Scientist: The target is a DUF1330 domain-containing protein from Tritonibacter litoralis: MPVTVMAVTSVNEENPEALSTYLYLTTPLIHQAGGRVVRSYTVKHSLEGGDQAQTVTLIEYPSQDVVDRLFNSSEYAAIRPIREQAFCNYQVSIVE

The starting binder is a nanobody, numbered sequentially along its chain: QVQLVESGGGLVQAGGSLRLSCAASGYVPRVLNMGWFRQAPGKEREGVAAMPNGKSRALYADSVKGRFTISRDKGKNTVYLQMDSLKPEDTATYYCAALEKESTLHFTFHWGQGTQVTVSS

Backbone model:
């Protein structure tokens, strides 16, 4: 049963090279797990809660098993320092 | 559009050196990051080195730090991997990889065809 993962991120504009490194490291992991981007949204402006640039990305994976293996992998854990440089805010959730 | 061609693989004795090269062609100004991955038989493909565009320092897998050096040729879209003090554990197919930004929200990851590195004891 396919699983959809939602990423809500705010890019750290002061370190754009970290974003490219983050994507370089994570994109192969997502593809190897069979993930594909279904839809992305960028906040145009906020109706409530102050203006903050955010991107919402929806990625579909073929099963819960591959999502668990990916997000619990040592490869994904090792990316955390770059992820923390790349984003001011970072949330990843399974959605339905 | 972006095409990657690796060269420089081969057979080498343990302790020896090899230099891999990867030339990128196509719409290169949109390439944000280039580097190397490797895959040994029966193992998952793993990152070896990354060279971001701009000021960021190169990144290396722990297993190759101090032995491998990634570099970039100014004015050409070519990255190199200098591999020194090679060990039998370094035996793998080495793949050049590049991240291309196609638009604000769309990125494409490109792989080369791979070049074999074999380190004999």
């Amino acid at each position: 049963m396919p699983v959809t993962v939602m990423a809500v991120t705010s890019v750290n504009e002061e370190n754009p090279e970290a974003l490219s490194t983050y994507l370089y490291l994570t994109t192969p992991l997502i593809h190897q797990a069979g993930g594909r981007v279904v839809r992305s949204y960028t906040v145009k402006h906020s109706l409530e809660g102050g203006d903050q640039a955010q991107t919402v990305t929806l990625i579909e994976y073929p099963s819960q098993d591959v999502v668990d293996r990916l997000f619990n992998s040592s490869e994904y854990a090792a990316i955390r320092p770059i992820r923390e440089q790349a984003f001011c805010n970072y949330q990843v959730s399974i959605v339905e | 559009q972006v095409q990657l061609v690796e060269s420089g693989g081969g057979l080498v004795q343990a302790g020896g050196s090899l230099r891999l090269s990867c030339a990128a062609s196509g719409y290169v100004p949109r390439v944000l990051n280039m580097g190397w991955f490797r895959q040994a038989p029966g193992k998952e493909r793993e990152g070896v080195a990354a060279m971001p565009n701009g000021k960021s320092r190169a990144l290396y897998a722990d297993s190759v730090k101090g032995r491998f050096t990634i570099s970039r040729d100014k004015g050409k879209n070519t990255v190199y991997l200098q591999m020194d003090s090679l060990k039998p554990e370094d035996t793998a197919t080495y793949y050049c990889a590049a991240l291309e930004k196609e638009s604000t929200l769309h990125f494409t990851f490109h792989w080369g065809q791979g070049t074999q590195v074999t380190v004999s004891s």

Where do they meet?

Colleague: Mainly on a helical stretch of the target that includes E17, L19, S20, T21, L23, Y24, T27 and P28, with strand residues S40 and T42 nearby. All structures and binding effects here are computed, not measured.

Scientist: Take the binder mutations G35→S and G54→P. G35, in CDR1, hydrogen-bonds through its backbone to target Y24, and G54, in CDR2, grazes target E17. What's the likely effect?

Colleague: Likely a large loss in binding, with no reliable pose. Glycine fits tight spaces and unusual backbone angles, so either replacement could be responsible.

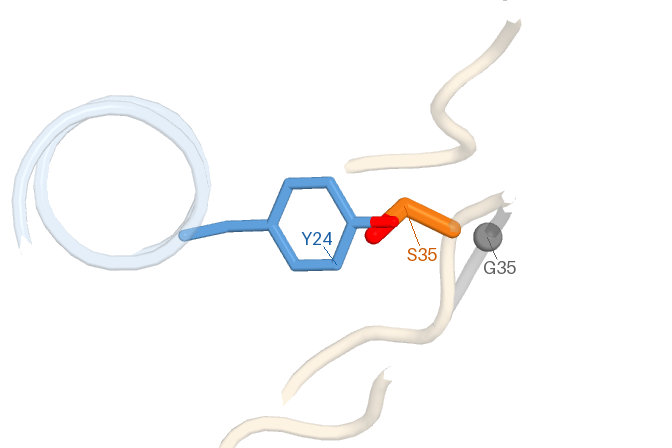
G35→S near target Y24, overlaid on the starting pose, with the old side chain gray, the new one orange and target residues blue. In every panel, a dashed line is a polar contact in that particular model; only those that persist from model to model count as bonds in the text.

Scientist: Is a variant with G35→H and L105→F worse at binding than the start? L105, in CDR3, only brushes target S40, T42 and T55.

Colleague: Yes, it's predicted to be far worse, with no credible placement. Both variants replacing G35 fare badly, suggesting little room beside target Y24, though each carries another mutation.

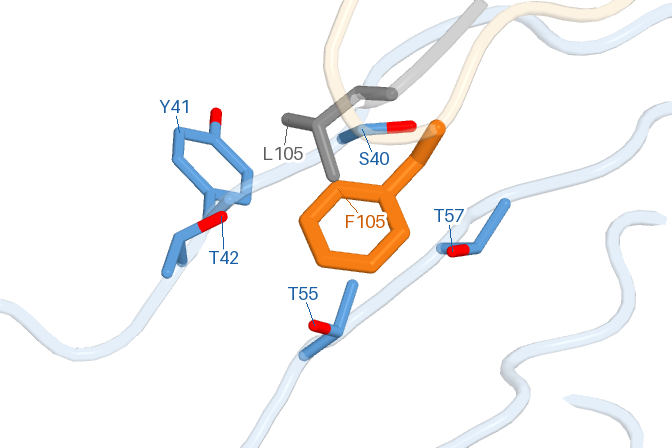
L105→F with target S40, Y41, T42, T55 and T57.

Scientist: Are L32→R and L105→P harmful or helpful? L32, in CDR1, rests against target S20, and L105 has those light strand contacts.

Colleague: Helpful, the prediction says, so this becomes the current lead. R32 still rests on target S20, and P105 just grazes target T42. Binder F107 picks up target L19, while binder S56 stops packing against target E17. Proline may stiffen CDR3, but the contacts don't clearly explain the gain.

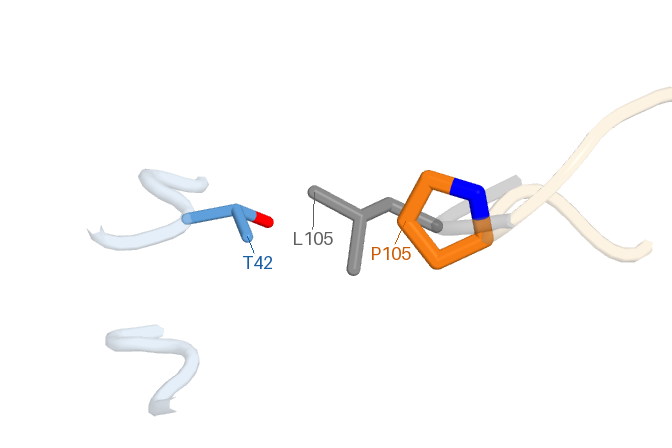
L105→P near target T42, with the old binder overlaid on the new pose.

Scientist: Binder A50, in CDR2, packs against target Y24, and L99, in CDR3, against target S20 and L23. Are A50→W and L99→W likely to reinforce the interaction?

Colleague: No, they likely undermine it severely, and no dependable pose emerges. Two tryptophans may be too bulky where smaller side chains already meet the helix.

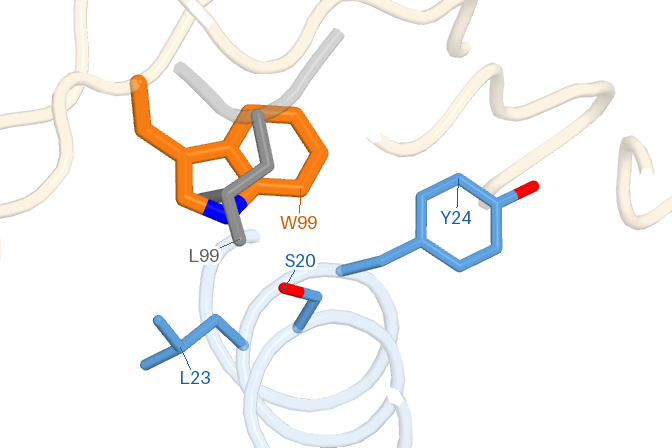
L99→W with target S20, L23 and Y24.

Scientist: Rate N33→T with F109→L for affinity. N33, in CDR1, hydrogen-bonds to target T21 and lies against Y24. F109, in CDR3, covers target Y24, T27 and P28.

Colleague: Strongly positive, most likely, and both mutations enter the current lead. T33 keeps those contacts, adds a hydrogen bond to the target's T21 backbone and packs against T21. L109 retains phenylalanine's partners. Threonine's hydroxyl and methyl plausibly suit this partly polar spot, though a better leucine fit could also contribute.

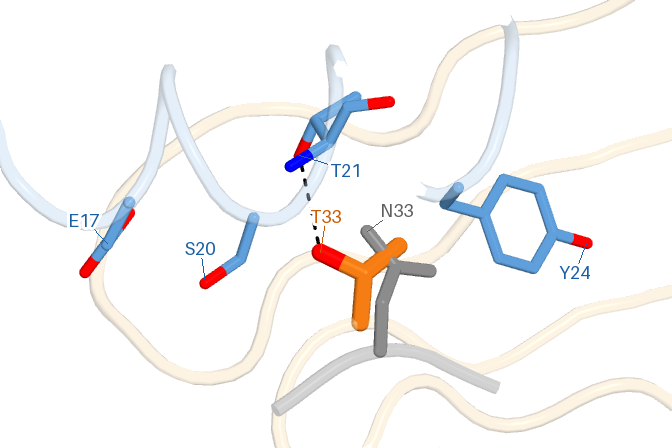
N33→T with target E17, S20, T21 and Y24.

Scientist: Does A50→K with L99→Y lose or gain affinity? Both old residues now contact target Y24, and L99 still meets S20 and L23.

Colleague: It's predicted to lose a great deal, with no trustworthy pose. As with the tryptophans, both side chains grow, so crowding is plausible. Burying lysine's charge could add to the cost.

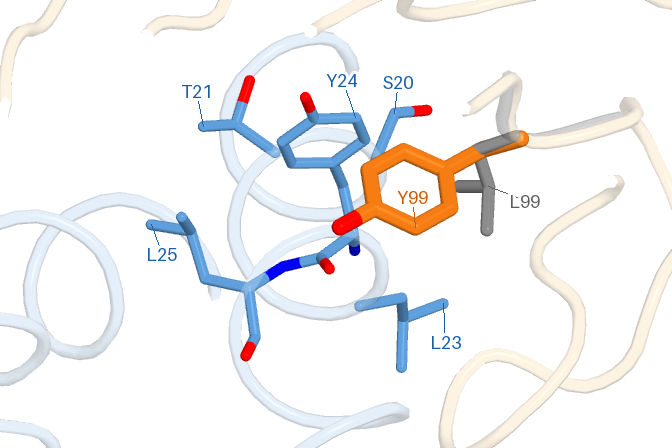
L99→Y overlaid on the lead's pose, with target S20, T21, L23, Y24 and L25.

Scientist: What's the likely effect of T33→V and S56→G? T33 has its bonds to target T21, and S56, in CDR2, holds target E17 through backbone and side chain.

Colleague: Likely a loss in binding. V33 packs against target S20 and Y24 without the T21 bonds, and G56 keeps only the backbone bond to E17. Binder R32 also leaves target S20, and F107 leaves target L19. Each mutation removes a hydroxyl, which probably matters because valine otherwise resembles threonine and glycine has no side chain to bond with.

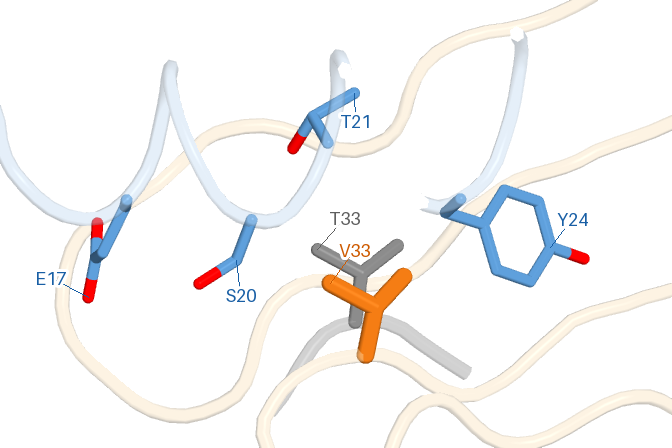
T33→V with target E17, S20, T21 and Y24.

Scientist: Is K55→G with F107→Y worse than the current lead? K55, in CDR2, bonds to target E17 through its backbone, and F107, in CDR3, sits on target L19 and L23.

Colleague: No, they're comparable in predicted binding, and the lead stays. Y107 covers the same leucines, so either ring seems acceptable. G55 has no lasting contact, and binder S56 loses its bonds to target E17. The contacts don't explain why that costs so little.

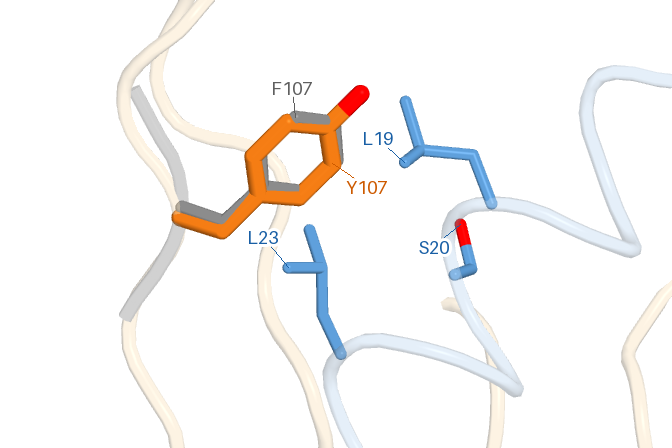
F107→Y with target L19, S20 and L23.

Scientist: Are P52→Q and G54→K harmful or helpful? In CDR2, P52 skims target E17 and T21, while the G54 backbone now bonds to E17.

Colleague: Very harmful, apparently, as no convincing complex is predicted. Lysine might seem a good partner for glutamate, but proline and glycine probably shape this loop, and both are removed.

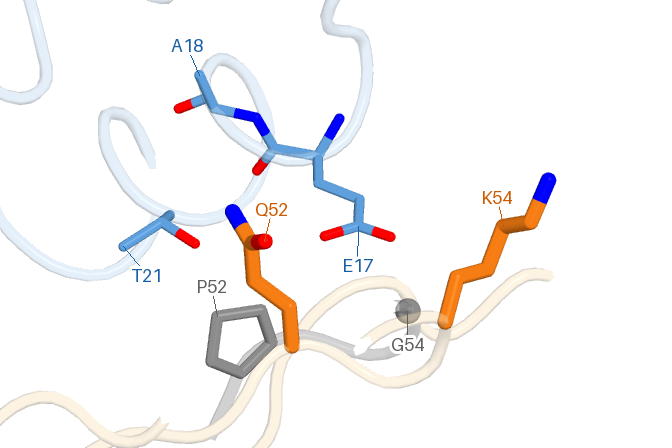
P52→Q and G54→K overlaid on the lead's pose, with target E17, A18 and T21.

Scientist: Are G54→S and F107→V likely to reinforce the interaction? The old residues meet target E17 and the target's L19 and L23, respectively.

Colleague: No, they likely weaken it greatly. S54 has no stable contact, and binder K55 and S56 lose their backbone bonds to target E17, although P52 now leans on it. V107 only grazes target L23 and T27. Binder T33 loses one bond to target T21 and gains bonds to S20. Valine seems too short to replace the ring, and serine may reshape CDR2.

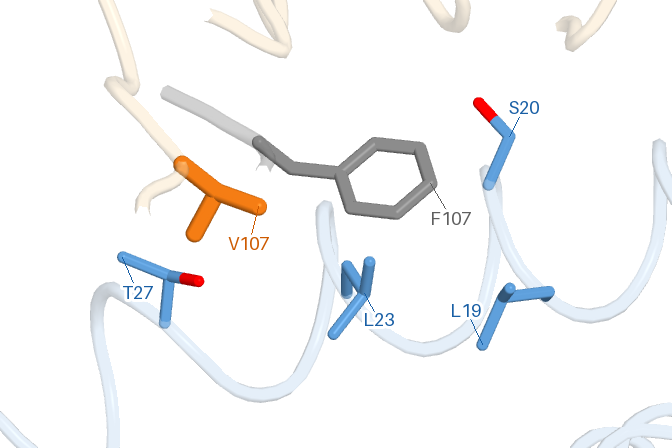
F107→V with target L19, S20, L23 and T27.

Scientist: Rate G54→P with S56→G for affinity. Both old residues hydrogen-bond to target E17.

Colleague: Negative, most likely. P54 makes no persistent contact, G56 merely brushes target E17, and binder K55 loses its bond there. Binder L99 also leaves target Y24. New contacts from binder P52 to E17 and T33 to target S20 evidently don't compensate. Proline lacks a backbone NH, which may help dismantle the grip on the glutamate.

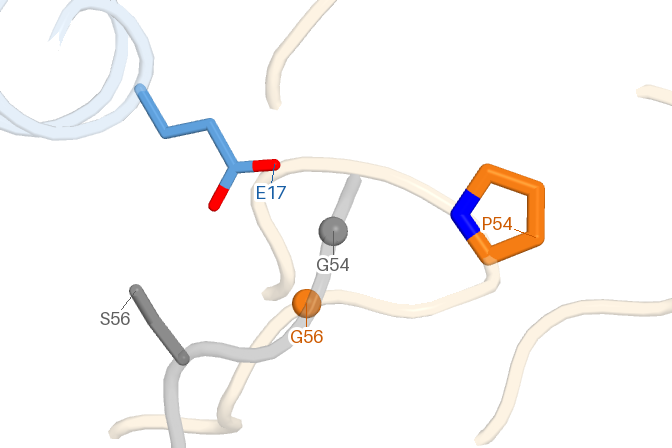
S56→G and G54→P with target E17.

Scientist: Does S56→R with P105→V lose or gain affinity? S56 has its bonds to target E17, and P105 lightly touches target T42.

Colleague: A heavy loss is predicted, without a reliable pose. Arginine complements E17's charge but may not fit where the small serine bonds. The valine could also be responsible.

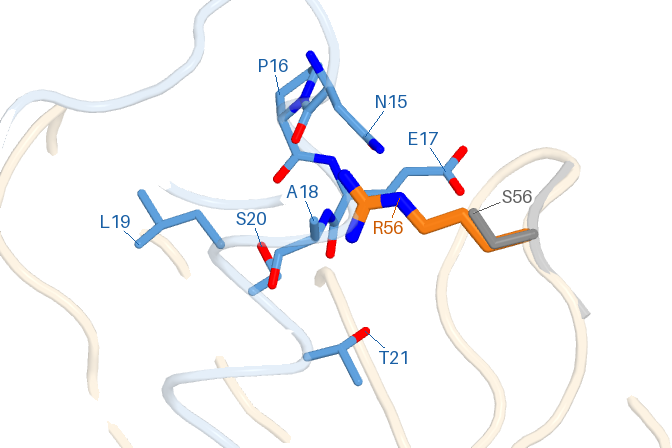
S56→R overlaid on the lead's pose, with target residues N15 through T21.

Scientist: What's the likely effect of P52→N and G54→S? P52 is the light contact with target E17 and T21, and G54 bonds to E17.

Colleague: Likely a large loss, with no well-defined complex. As with glutamine and lysine here, replacing the proline and glycine together may cost CDR2 its shape.

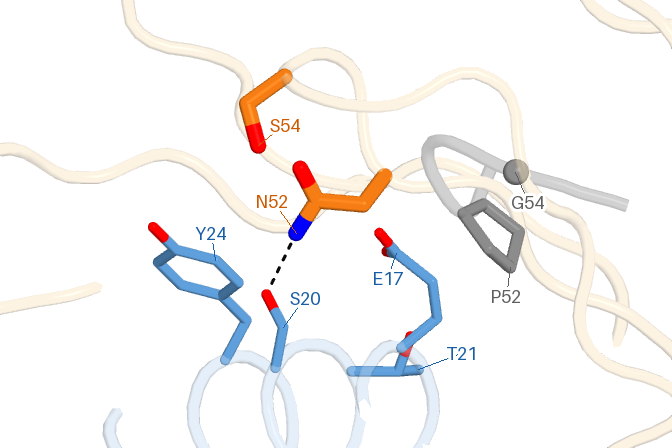
P52→N and G54→S with target E17, S20, T21 and Y24.

Scientist: Is T33→V with S56→E worse than the current lead? The old residues bond to target T21 and E17, respectively.

Colleague: Yes, far worse in the prediction. V33 again packs on target S20 and Y24 without hydrogen bonds, and binder R32 leaves S20. E56 puts a negative charge beside target E17. The milder T33→V variant differs only in having glycine at 56, so glutamate accounts for the extra loss, probably through repulsion.

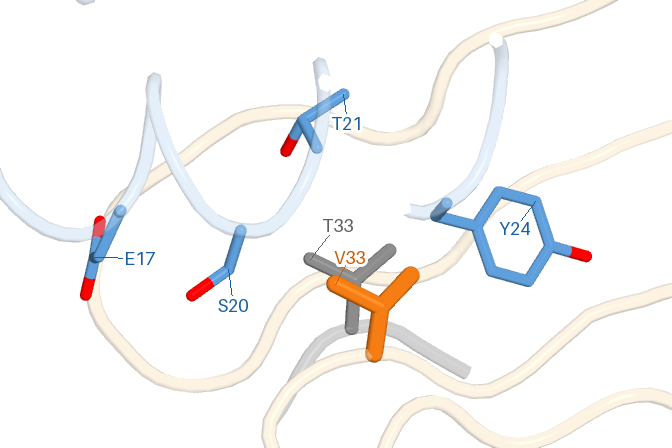
T33→V beside target E17, S20, T21 and Y24.

Scientist: Are R30→D and M34→R harmful or helpful? In CDR1, R30 has no regular target contact, and M34 just grazes target Y24.

Colleague: Very harmful, apparently, with no credible pose predicted. The contacts say little about why. Position 34 here likely points into the nanobody's core, where arginine could disturb the fold, but the charge reversal at 30 may matter too.

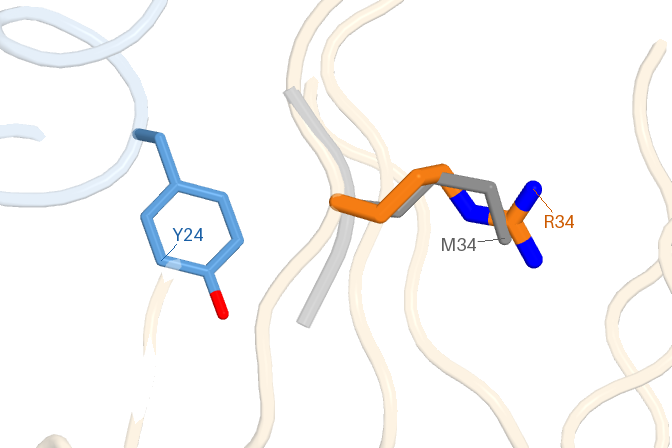
M34→R near target Y24, overlaid on the lead's pose.

Scientist: Are R32→K and G54→S likely to reinforce the interaction? R32 rests on target S20, and G54 has its backbone bond to target E17.

Colleague: No, they likely undermine it. K32 keeps the S20 contact, S54 bonds to E17, and binder T33 gains a bond to S20. However, binder K55 and S56 lose their backbone bonds to E17. Every variant replacing G54 fares worse, which suggests the loop needs glycine, although none changes it alone.

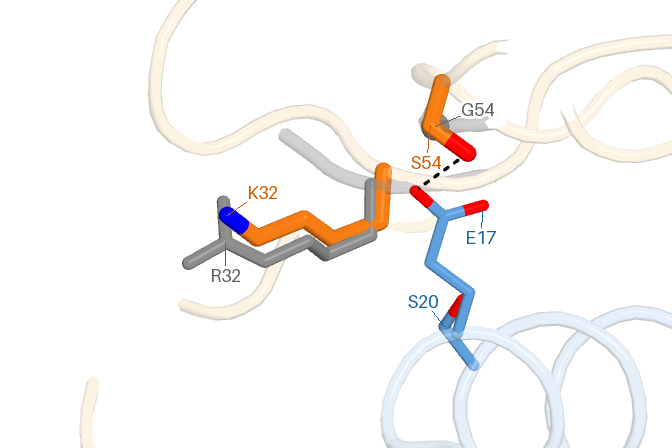
R32→K and G54→S with target E17 and S20.

Scientist: Rate K101→M with P105→Q for affinity. In CDR3, K101 has no consistent target contact, and P105 only skims target T42.

Colleague: Positive, most likely, so both join the current lead. M101 packs against target L19 and S20, and Q105 hydrogen-bonds to target S40 and T42. Binder T33 adds packing and a bond to S20, while F107 loses target L19. Methionine plausibly suits the exposed leucine and glutamine the strand's hydroxyls, though their contributions can't be separated.

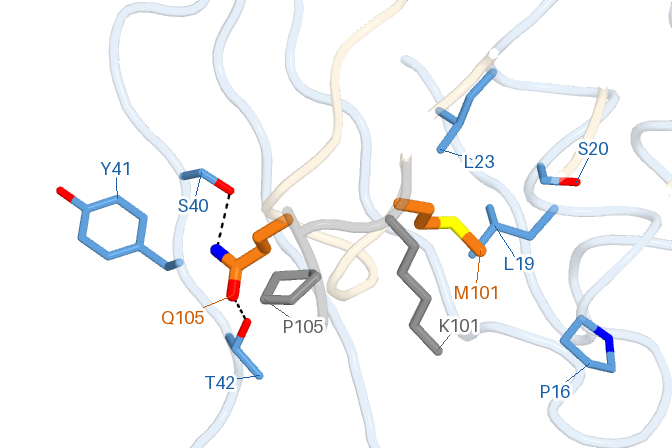
P105→Q and K101→M with target P16, L19, S20, L23, S40, Y41 and T42.

Scientist: Which design is best overall?

Colleague: That one, carrying L32→R, N33→T, K101→M, L105→Q and F109→L. It has a confidently modelled interface and is predicted to bind far better than the start: QVQLVESGGGLVQAGGSLRLSCAASGYVPRVRTMGWFRQAPGKEREGVAAMPNGKSRALYADSVKGRFTISRDKGKNTVYLQMDSLKPEDTATYYCAALEMESTQHFTLHWGQGTQVTVSS

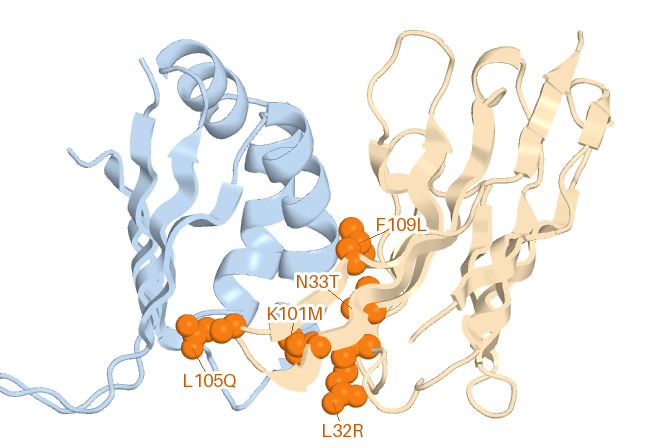
The final complex, with the target pale blue, the binder pale orange and side chains that differ from the start as orange spheres.

Scientist: What does this target want from a binder?

Colleague: The predictions favor a close fit around target Y24, with binder G35 and A50 kept small and leucines at 99 and 109. Framework residues F37 and W111 help cover target P28. Target L19 and L23 suit hydrophobic partners, such as methionine at binder 101 and an aromatic ring at 107.

The polar patches favor neutral hydrogen bonders: threonine at binder 33 for target S20 and T21, glutamine at 105 for target S40 and T42, and serine at 56 for target E17, in a loop retaining P52 and G54.

The predictions argue against bulk around target Y24, a negative charge beside E17, losing the hydroxyls at binder 33 and 56, shrinking 107 to valine, or replacing the glycines at 35 and 54. Since the mutations come in pairs, most of these single-position preferences remain inferences.